# Shaping a minibinder against a Burkholderiales transcription regulator

An arginine on a target helix, with serines, asparagines and glutamines nearby, was the landmark of this largely polar site on a Burkholderiales transcription regulator protein.

Target sequence: MSEFPVRTGRQLPELLQAYRKQSGLTQSEVARRLGVTQQNLSSLERNADKVSAERLIELLNILGVELVLRKIEAAPSDALASPSDTPQW

Starting minibinder, 92 residues: HMTPPERAERIKRLFRLAIKRLRKVDPEKAAEAERAMEEAGDSPDDLEEAYQNAVGDYAKALMPELEDPEEAGELAEKIAAELEAELDALEQ

In silico complex, binder last:
């Protein structure tokens, strides 16, 4: 299992399908755990970039995938550098 | 109470009906669905997944503006129910 950086929502449909198959789960099994029909799960996977964040997290949990929010490292240049060891929020 | 081979065979029949509908509106997607059916072989779970994708592609072709996943899923459910009824009528 490796991490896969997600830069755009359009990556999600293929990634979710890949993680599900890697875990050996069928759409039917995931649909049952999510409490939806298999038709609805198929639609959620194909349109994963348009599901709510809450729904996406539920689906990821069933697939055994952890959602991690990681700050993208700025390019190493003076124009973009913000040298701080503490979060700026 | 269907056995796995009986389930696979019924899914293939439904799949062919879905491909027939899809071919009339999107021949490229229909060809893709035919290849997916061949790739799934006799696996009921792989056949079901590929069938659901073909139904979803048909639903998308009918209402391309429908982007909400739950609404798209409901349309696909209606289409699947129509295909079940069509198959049942043919087998009588």
């Amino acid at each position: 299992m490796s991490e896969f950086p997600v830069r755009t929502g359009r990556q999600l449909p293929e990634l979710l399908q890949a993680y599900r198959k890697q875990s050996g789960l069928t759409q039917s099994e995931v649909a049952r755990r999510l409490g939806v029909t298999q038709q609805n799960l198929s639609s959620l996977e194909r349109n994963a970039d348009k599901v709510s964040a809450e729904r996406l997290i539920e689906l990821l949990n069933i697939l055994g995938v952890e959602l991690v929010l990681r700050k993208i490292e700025a390019a190493p240049s003076d124009a973009l550098a913000s040298p701080s060891d503490t979060p700026q929020w | 109470h269907m056995t796995p081979p009986e389930r696979a065979e019924r899914i293939k029949r439904l799949f062919r009906l879905a491909i027939k509908r899809l071919r009339k509106v999107d021949p490229e997607k229909a060809a893709e669905a035919e290849r997916a059916m061949e790739e799934a072989g006799d696996s009921p779970d792989d056949l079901e997944e590929a069938y659901q994708n073909a139904v979803g592609d048909y639903a998308k072709a009918l209402m391309p503006e429908l982007e909400d996943p739950e609404e798209a899923g409901e349309l696909a459910e209606k289409i699947a129910a129509e295909l079940e009824a069509e198959l049942d009528a043919l087998e009588q």

That arginine was the target's Arg46, and the binder faced the site with helices 3 and 4 and the loop between them. All structures and binding effects here were predicted by a model, and none was measured in a laboratory. Each round mutated the parent sequence, meaning the best binder so far, and only a better-ranked variant replaced it.

## Tyrosines in place of Glu70 and Gly73

The double mutation ranked far worse. Binder Glu70 had formed a salt bridge with target Arg55, while Gly73 had grazed target Gln39, Asn40 and Ser43. The variant could not be placed reliably, so lost charge pairing and crowding were only possible explanations.

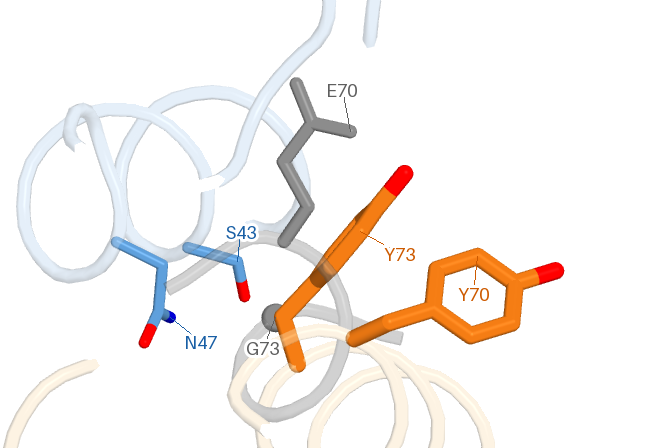
Tyrosines in place of Glu70 and Gly73 near target Ser43 and Asn47, with the old binder overlaid on the new pose, old side chains gray, new ones orange and target residues blue. Only one of the repeated predictions is pictured each time, with dashes for its possible hydrogen bonds; only those that persist from model to model count as bonds in the text.

## Aspartate in place of Asn53, proline in place of Ala72

Predicted binding was weaker, and the pose was uncertain. Binder Asn53 had hydrogen-bonded to target Ser42 and Arg46, and Ala72 had brushed target Ser43. Proline may have disturbed helix 4, but neither mutation was tested alone.

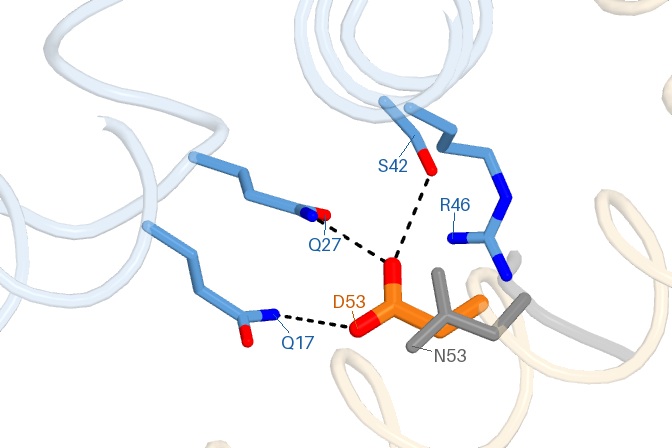
Aspartate in place of Asn53, with target Gln17, Gln27, Ser42 and Arg46.

## Methionine in place of Ala76

This mutation ranked far better and entered the parent sequence. Alanine had scarcely reached target Gln39, whereas methionine lay against both Gln39 and Ser43, probably filling a gap with its long, flexible chain. Binder Asn53 and Gly56 gained backbone hydrogen bonds with target Arg46, although Asn53 lost its bond to target Ser42.

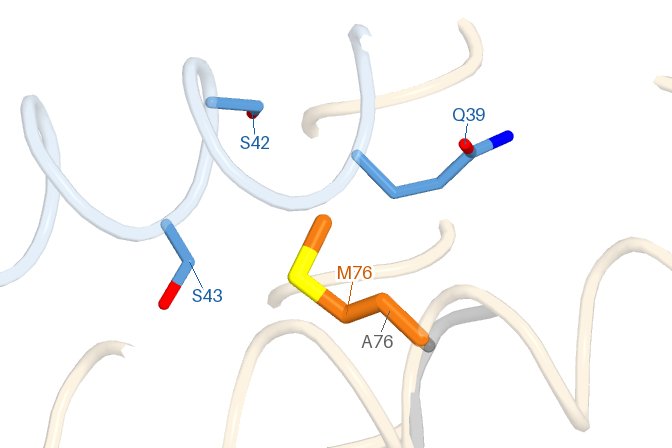
Methionine in place of Ala76, with target Gln39, Ser42 and Ser43.

## Leucine in place of Met76

Predicted binding was much weaker. Leucine still rested on target Gln39 and Ser43, but binder Asn53 lost its hydrogen bonds to target Arg46. The shorter, branched side chain may have shifted how the helices sat.

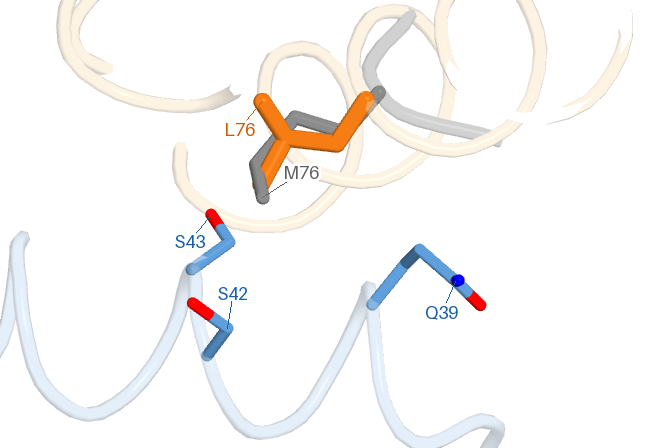
Leucine in place of Met76, with target Gln39, Ser42 and Ser43.

## Glycine in place of Glu67, aspartate in place of Glu77

Together these were predicted to weaken binding. Glycine gave up packing and a salt bridge with target Lys50. Aspartate, one carbon shorter than glutamate, held target Thr37 but no longer reached Gln39 or Asn40. Binder Asn53 also lost its hydrogen bonds to target Arg46.

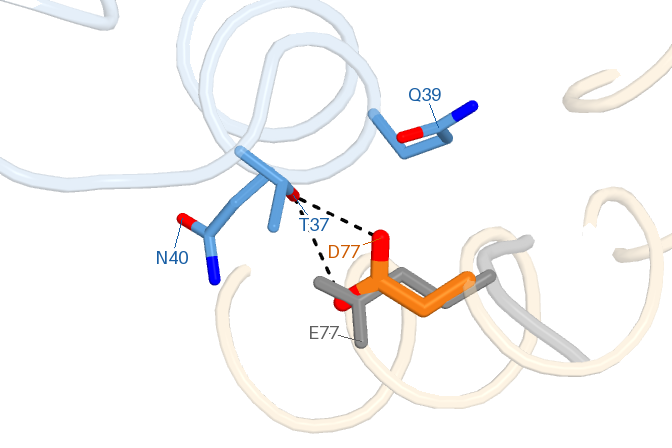
Aspartate in place of Glu77, with target Thr37, Gln39 and Asn40.

## Isoleucine in place of Ala72

Isoleucine ranked better and was carried forward. Like alanine, it only skimmed target Ser43 and Asn47, which suggested an indirect effect. Binder Lys60 gained a hydrogen bond to target Asn47, and binder Asn53 traded a hydrogen bond for packing against target Arg46. Binder Gly56 lost its backbone bond to that arginine, and Glu67 eased away from target Lys50.

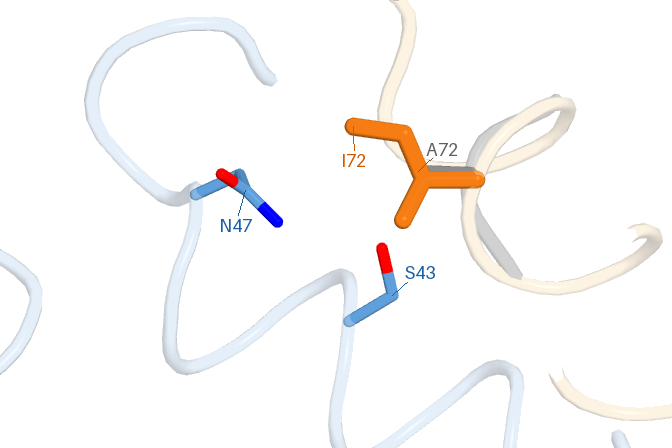
Isoleucine in place of Ala72, with target Ser43 and Asn47.

## Glycine in place of Glu67

The ranking was essentially unchanged, so glutamate stayed. In this parent sequence, either residue made only slight contact with target Lys50. That hinted that aspartate at binder position 77 had caused the earlier paired loss, though the background differed.

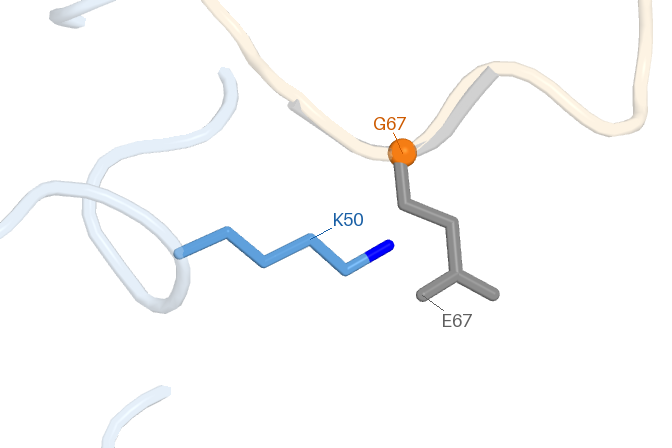
Glycine in place of Glu67, with target Lys50.

## Serine in place of Ile72

Serine was predicted to weaken binding. Light contact with target Ser43 and Asn47 persisted, but binder Lys60 released Asn47. Binder Asn53 exchanged its packing and backbone bond with target Arg46 for another hydrogen bond. The surroundings largely reverted to the alanine pattern, suggesting that nonpolar bulk mattered here.

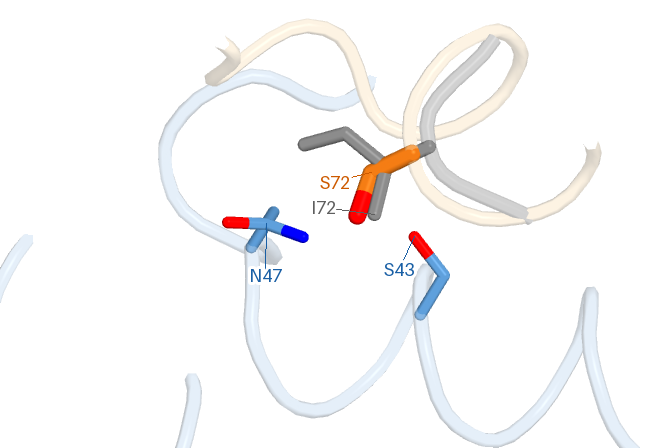
Serine in place of Ile72, with target Ser43 and Asn47.

## Proline in place of Asp57, arginine in place of Lys60

The pair ranked worse. Arginine preserved the hydrogen bond to target Asn47, but proline replaced a salt bridge to target Arg46 with simple packing, and binder Asn53 lost its hold on Arg46. Lost charge or a strained helix 3 was plausible, though the mutations were not separated.

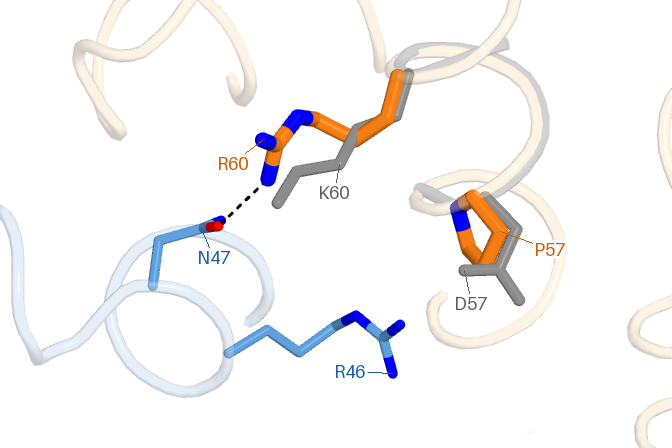
Proline in place of Asp57 and arginine in place of Lys60, with target Arg46 and Asn47.

## Leucine in place of Pro69

Predicted binding was far weaker. Proline had nestled against target Leu44, Asn47, Lys50 and Val51, with a backbone hydrogen bond to target Ser43. Leucine yielded no dependable pose, perhaps because it was too large for that space.

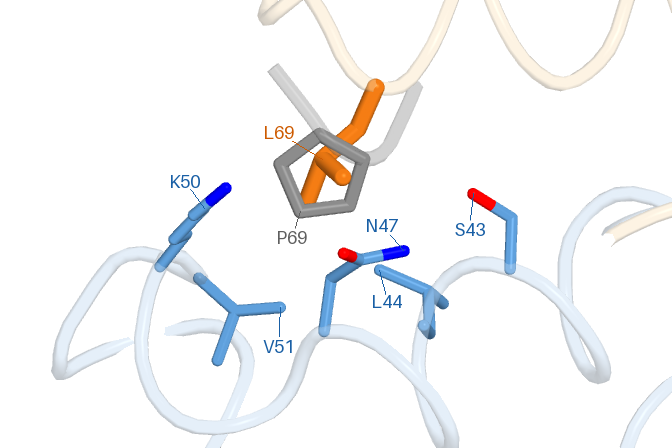
Leucine in place of Pro69, with target Ser43, Leu44, Asn47, Lys50 and Val51.

## Methionine in place of Lys60, aspartate in place of Glu77

This combination ranked worse. Lacking lysine's amino group, methionine lost the hydrogen bond to target Asn47. Aspartate again kept target Thr37 while falling short of Gln39. Either loss could have contributed.

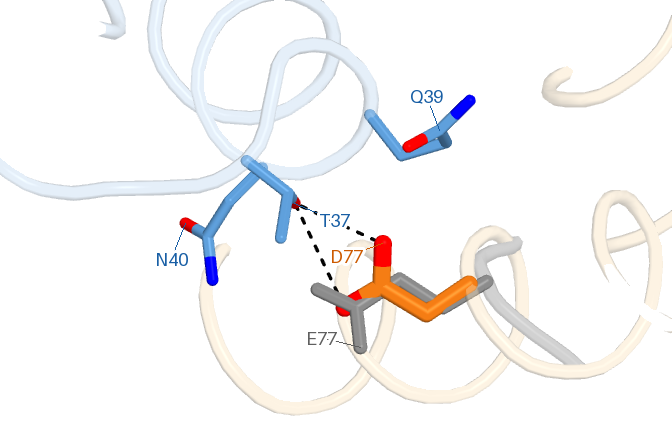
Aspartate in place of Glu77, with target Thr37, Gln39 and Asn40.

## Valine in place of Pro69

With valine, predicted binding was weaker. It kept proline's contacts and added packing against target Ser43, yet binder Lys60 lost target Asn47, and binder Asn53 stopped leaning on target Arg46. Proline's compact, rigid ring may have set a geometry that valine approximated better than leucine.

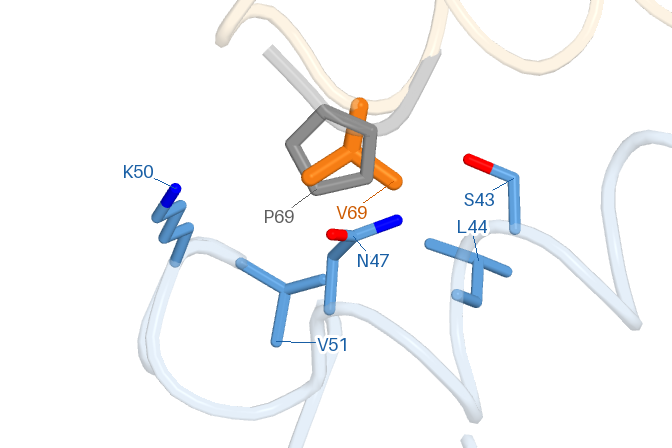
Valine in place of Pro69, with target Ser43, Leu44, Asn47, Lys50 and Val51.

## Threonine in place of Asn53

Threonine ranked about level with the parent sequence and was not kept. The backbone hydrogen bond to target Arg46 survived while the packing against it disappeared, suggesting that this packing alone mattered little.

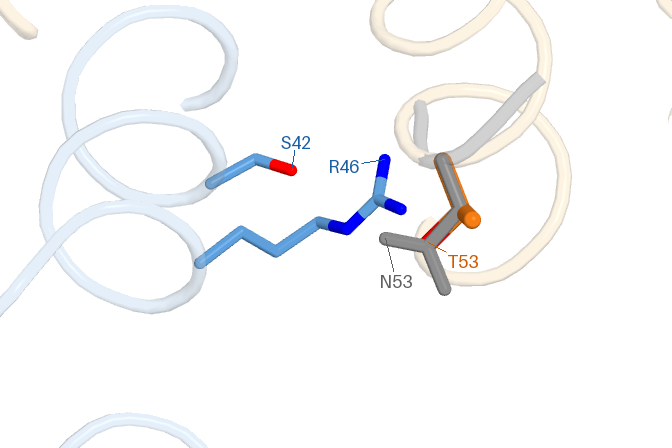
Threonine in place of Asn53, with target Ser42 and Arg46.

## Proline in place of Glu67

This mutation was predicted to weaken binding. Both residues merely grazed target Lys50, so direct contacts did not explain the result. Since glycine had been tolerated, proline may have restricted the loop unfavorably.

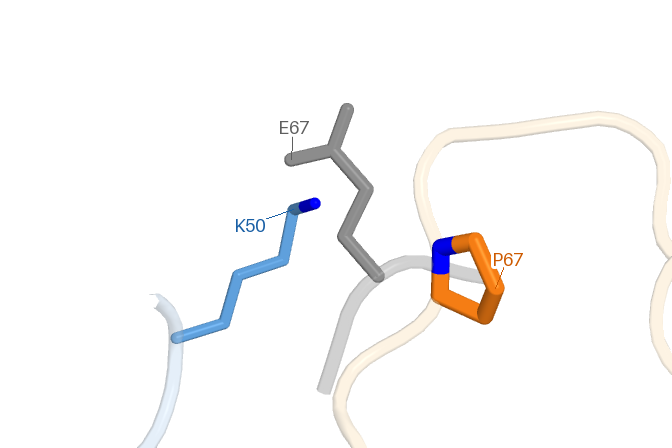
Proline in place of Glu67, with target Lys50.

## Glutamate in place of Ala36, asparagine in place of Gln52

Predicted binding was stronger, and both mutations joined the parent sequence. Binder Gln52 had rested against target Gln38 and Gln39, whereas the shorter asparagine hydrogen-bonded to Gln39. Position 36, on binder helix 2, had no lasting target contact before or after. The new bond may have helped, but neither mutation could be credited alone.

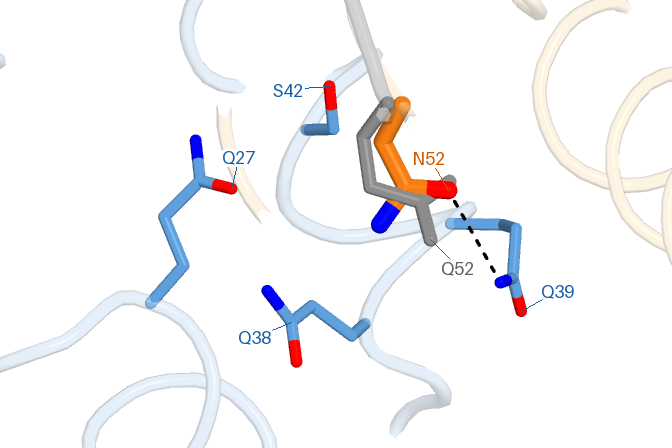
Asparagine in place of Gln52, with target Gln27, Gln38, Gln39 and Ser42.

## Glutamine in place of Glu67

Predicted binding held steady, and the parent sequence stood. Glutamate's salt bridge to target Lys50, present in this background, became a hydrogen bond, so the charge appeared dispensable.

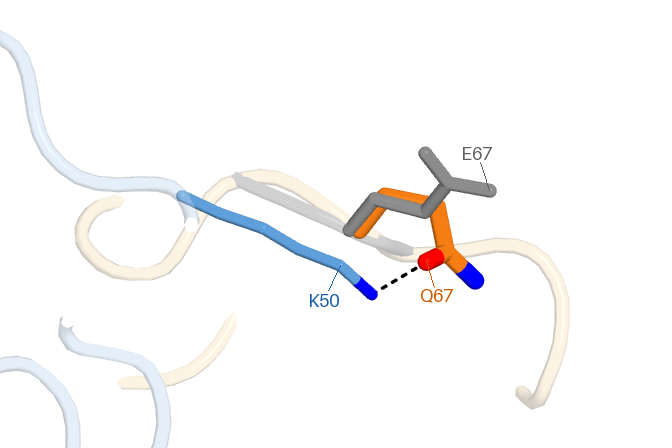
Glutamine in place of Glu67, with target Lys50.

## Serine in place of Glu48, lysine in place of Glu74

This round left the ranking about the same, and neither mutation was retained. Serine hydrogen-bonded to target Gln38 where glutamate had packed against it. Binder position 74 made no consistent target contact with either charge, while binder Glu70 gained a hydrogen bond to target Asn40.

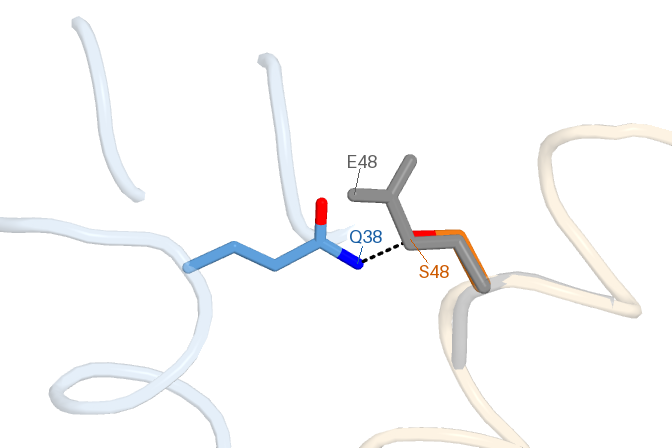
Serine in place of Glu48, with target Gln38.

## Serine in place of Glu48 alone

The single mutation ranked level with the parent sequence and was set aside. Packing against target Gln38 again gave way to a hydrogen bond, apparently an even trade.

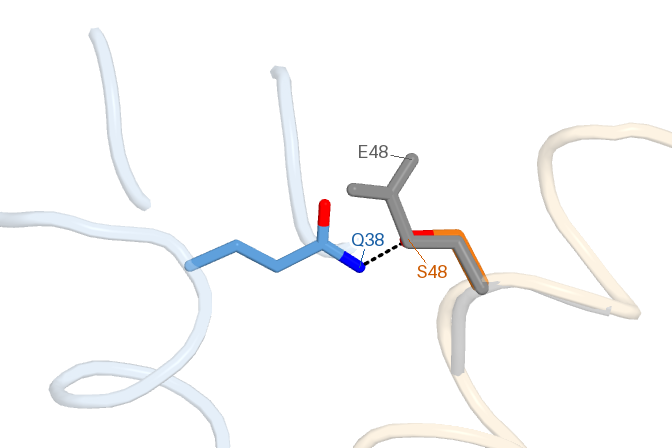
Serine in place of Glu48, beside target Gln38.

## Leucine in place of Met76 in the later parent sequence

Leucine ranked worse. It contacted target Gln39 as methionine had, but binder Asn53 lost its packing against target Arg46, and binder Lys60 its bond to target Asn47. In both backgrounds, leucine seemed to unsettle contacts on helix 3.

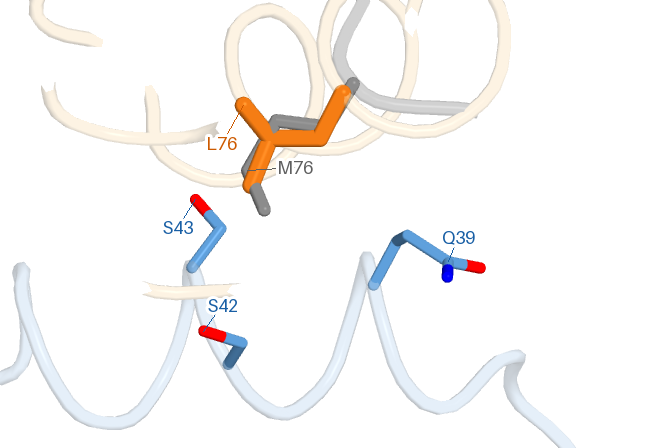
Leucine in place of Met76, beside target Gln39, Ser42 and Ser43.

## The final design and what the target favored

The best design combined glutamate in place of Ala36, asparagine in place of Gln52, isoleucine in place of Ala72 and methionine in place of Ala76. It ranked far better than the start, and its interface was predicted with confidence.

Final sequence: HMTPPERAERIKRLFRLAIKRLRKVDPEKAAEAEREMEEAGDSPDDLEEAYNNAVGDYAKALMPELEDPEEIGELMEKIAAELEAELDALEQ

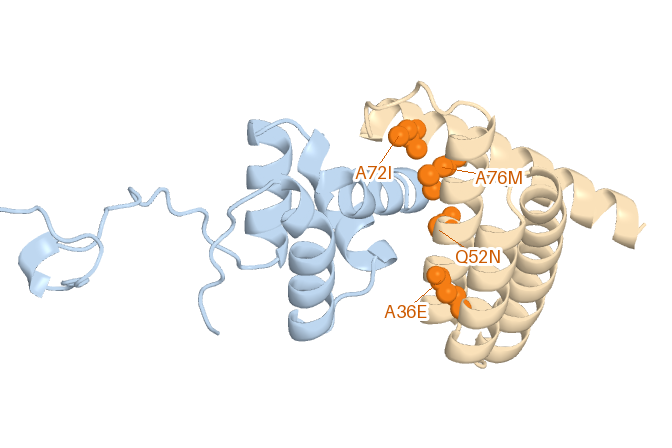
The final complex, with the target pale blue, the binder pale orange and side chains that differ from the start as orange spheres.

On binder helix 4, the predictions favored proline at 69 against target Leu44, Asn47, Lys50 and Val51, nonpolar bulk at 72, and flexible methionine at 76 against target Gln39. Paired mutations gave less certain support for glutamate's reach at binder position 77, asparagine at 52, acidic residues at 57 and 70 facing target Arg46 and Arg55, and a hydrogen-bond donor at 60 for target Asn47. Binder Glu49 formed salt bridges with target Arg20 and Lys21 but was never varied.

The binder tolerated serine at 48, threonine at 53, and glycine or glutamine at 67. The predictions disfavored leucine or valine at 69, leucine at 76, serine at 72 and proline at 67, as well as the combinations that put proline at 57 or 72 or tyrosines at 70 and 73.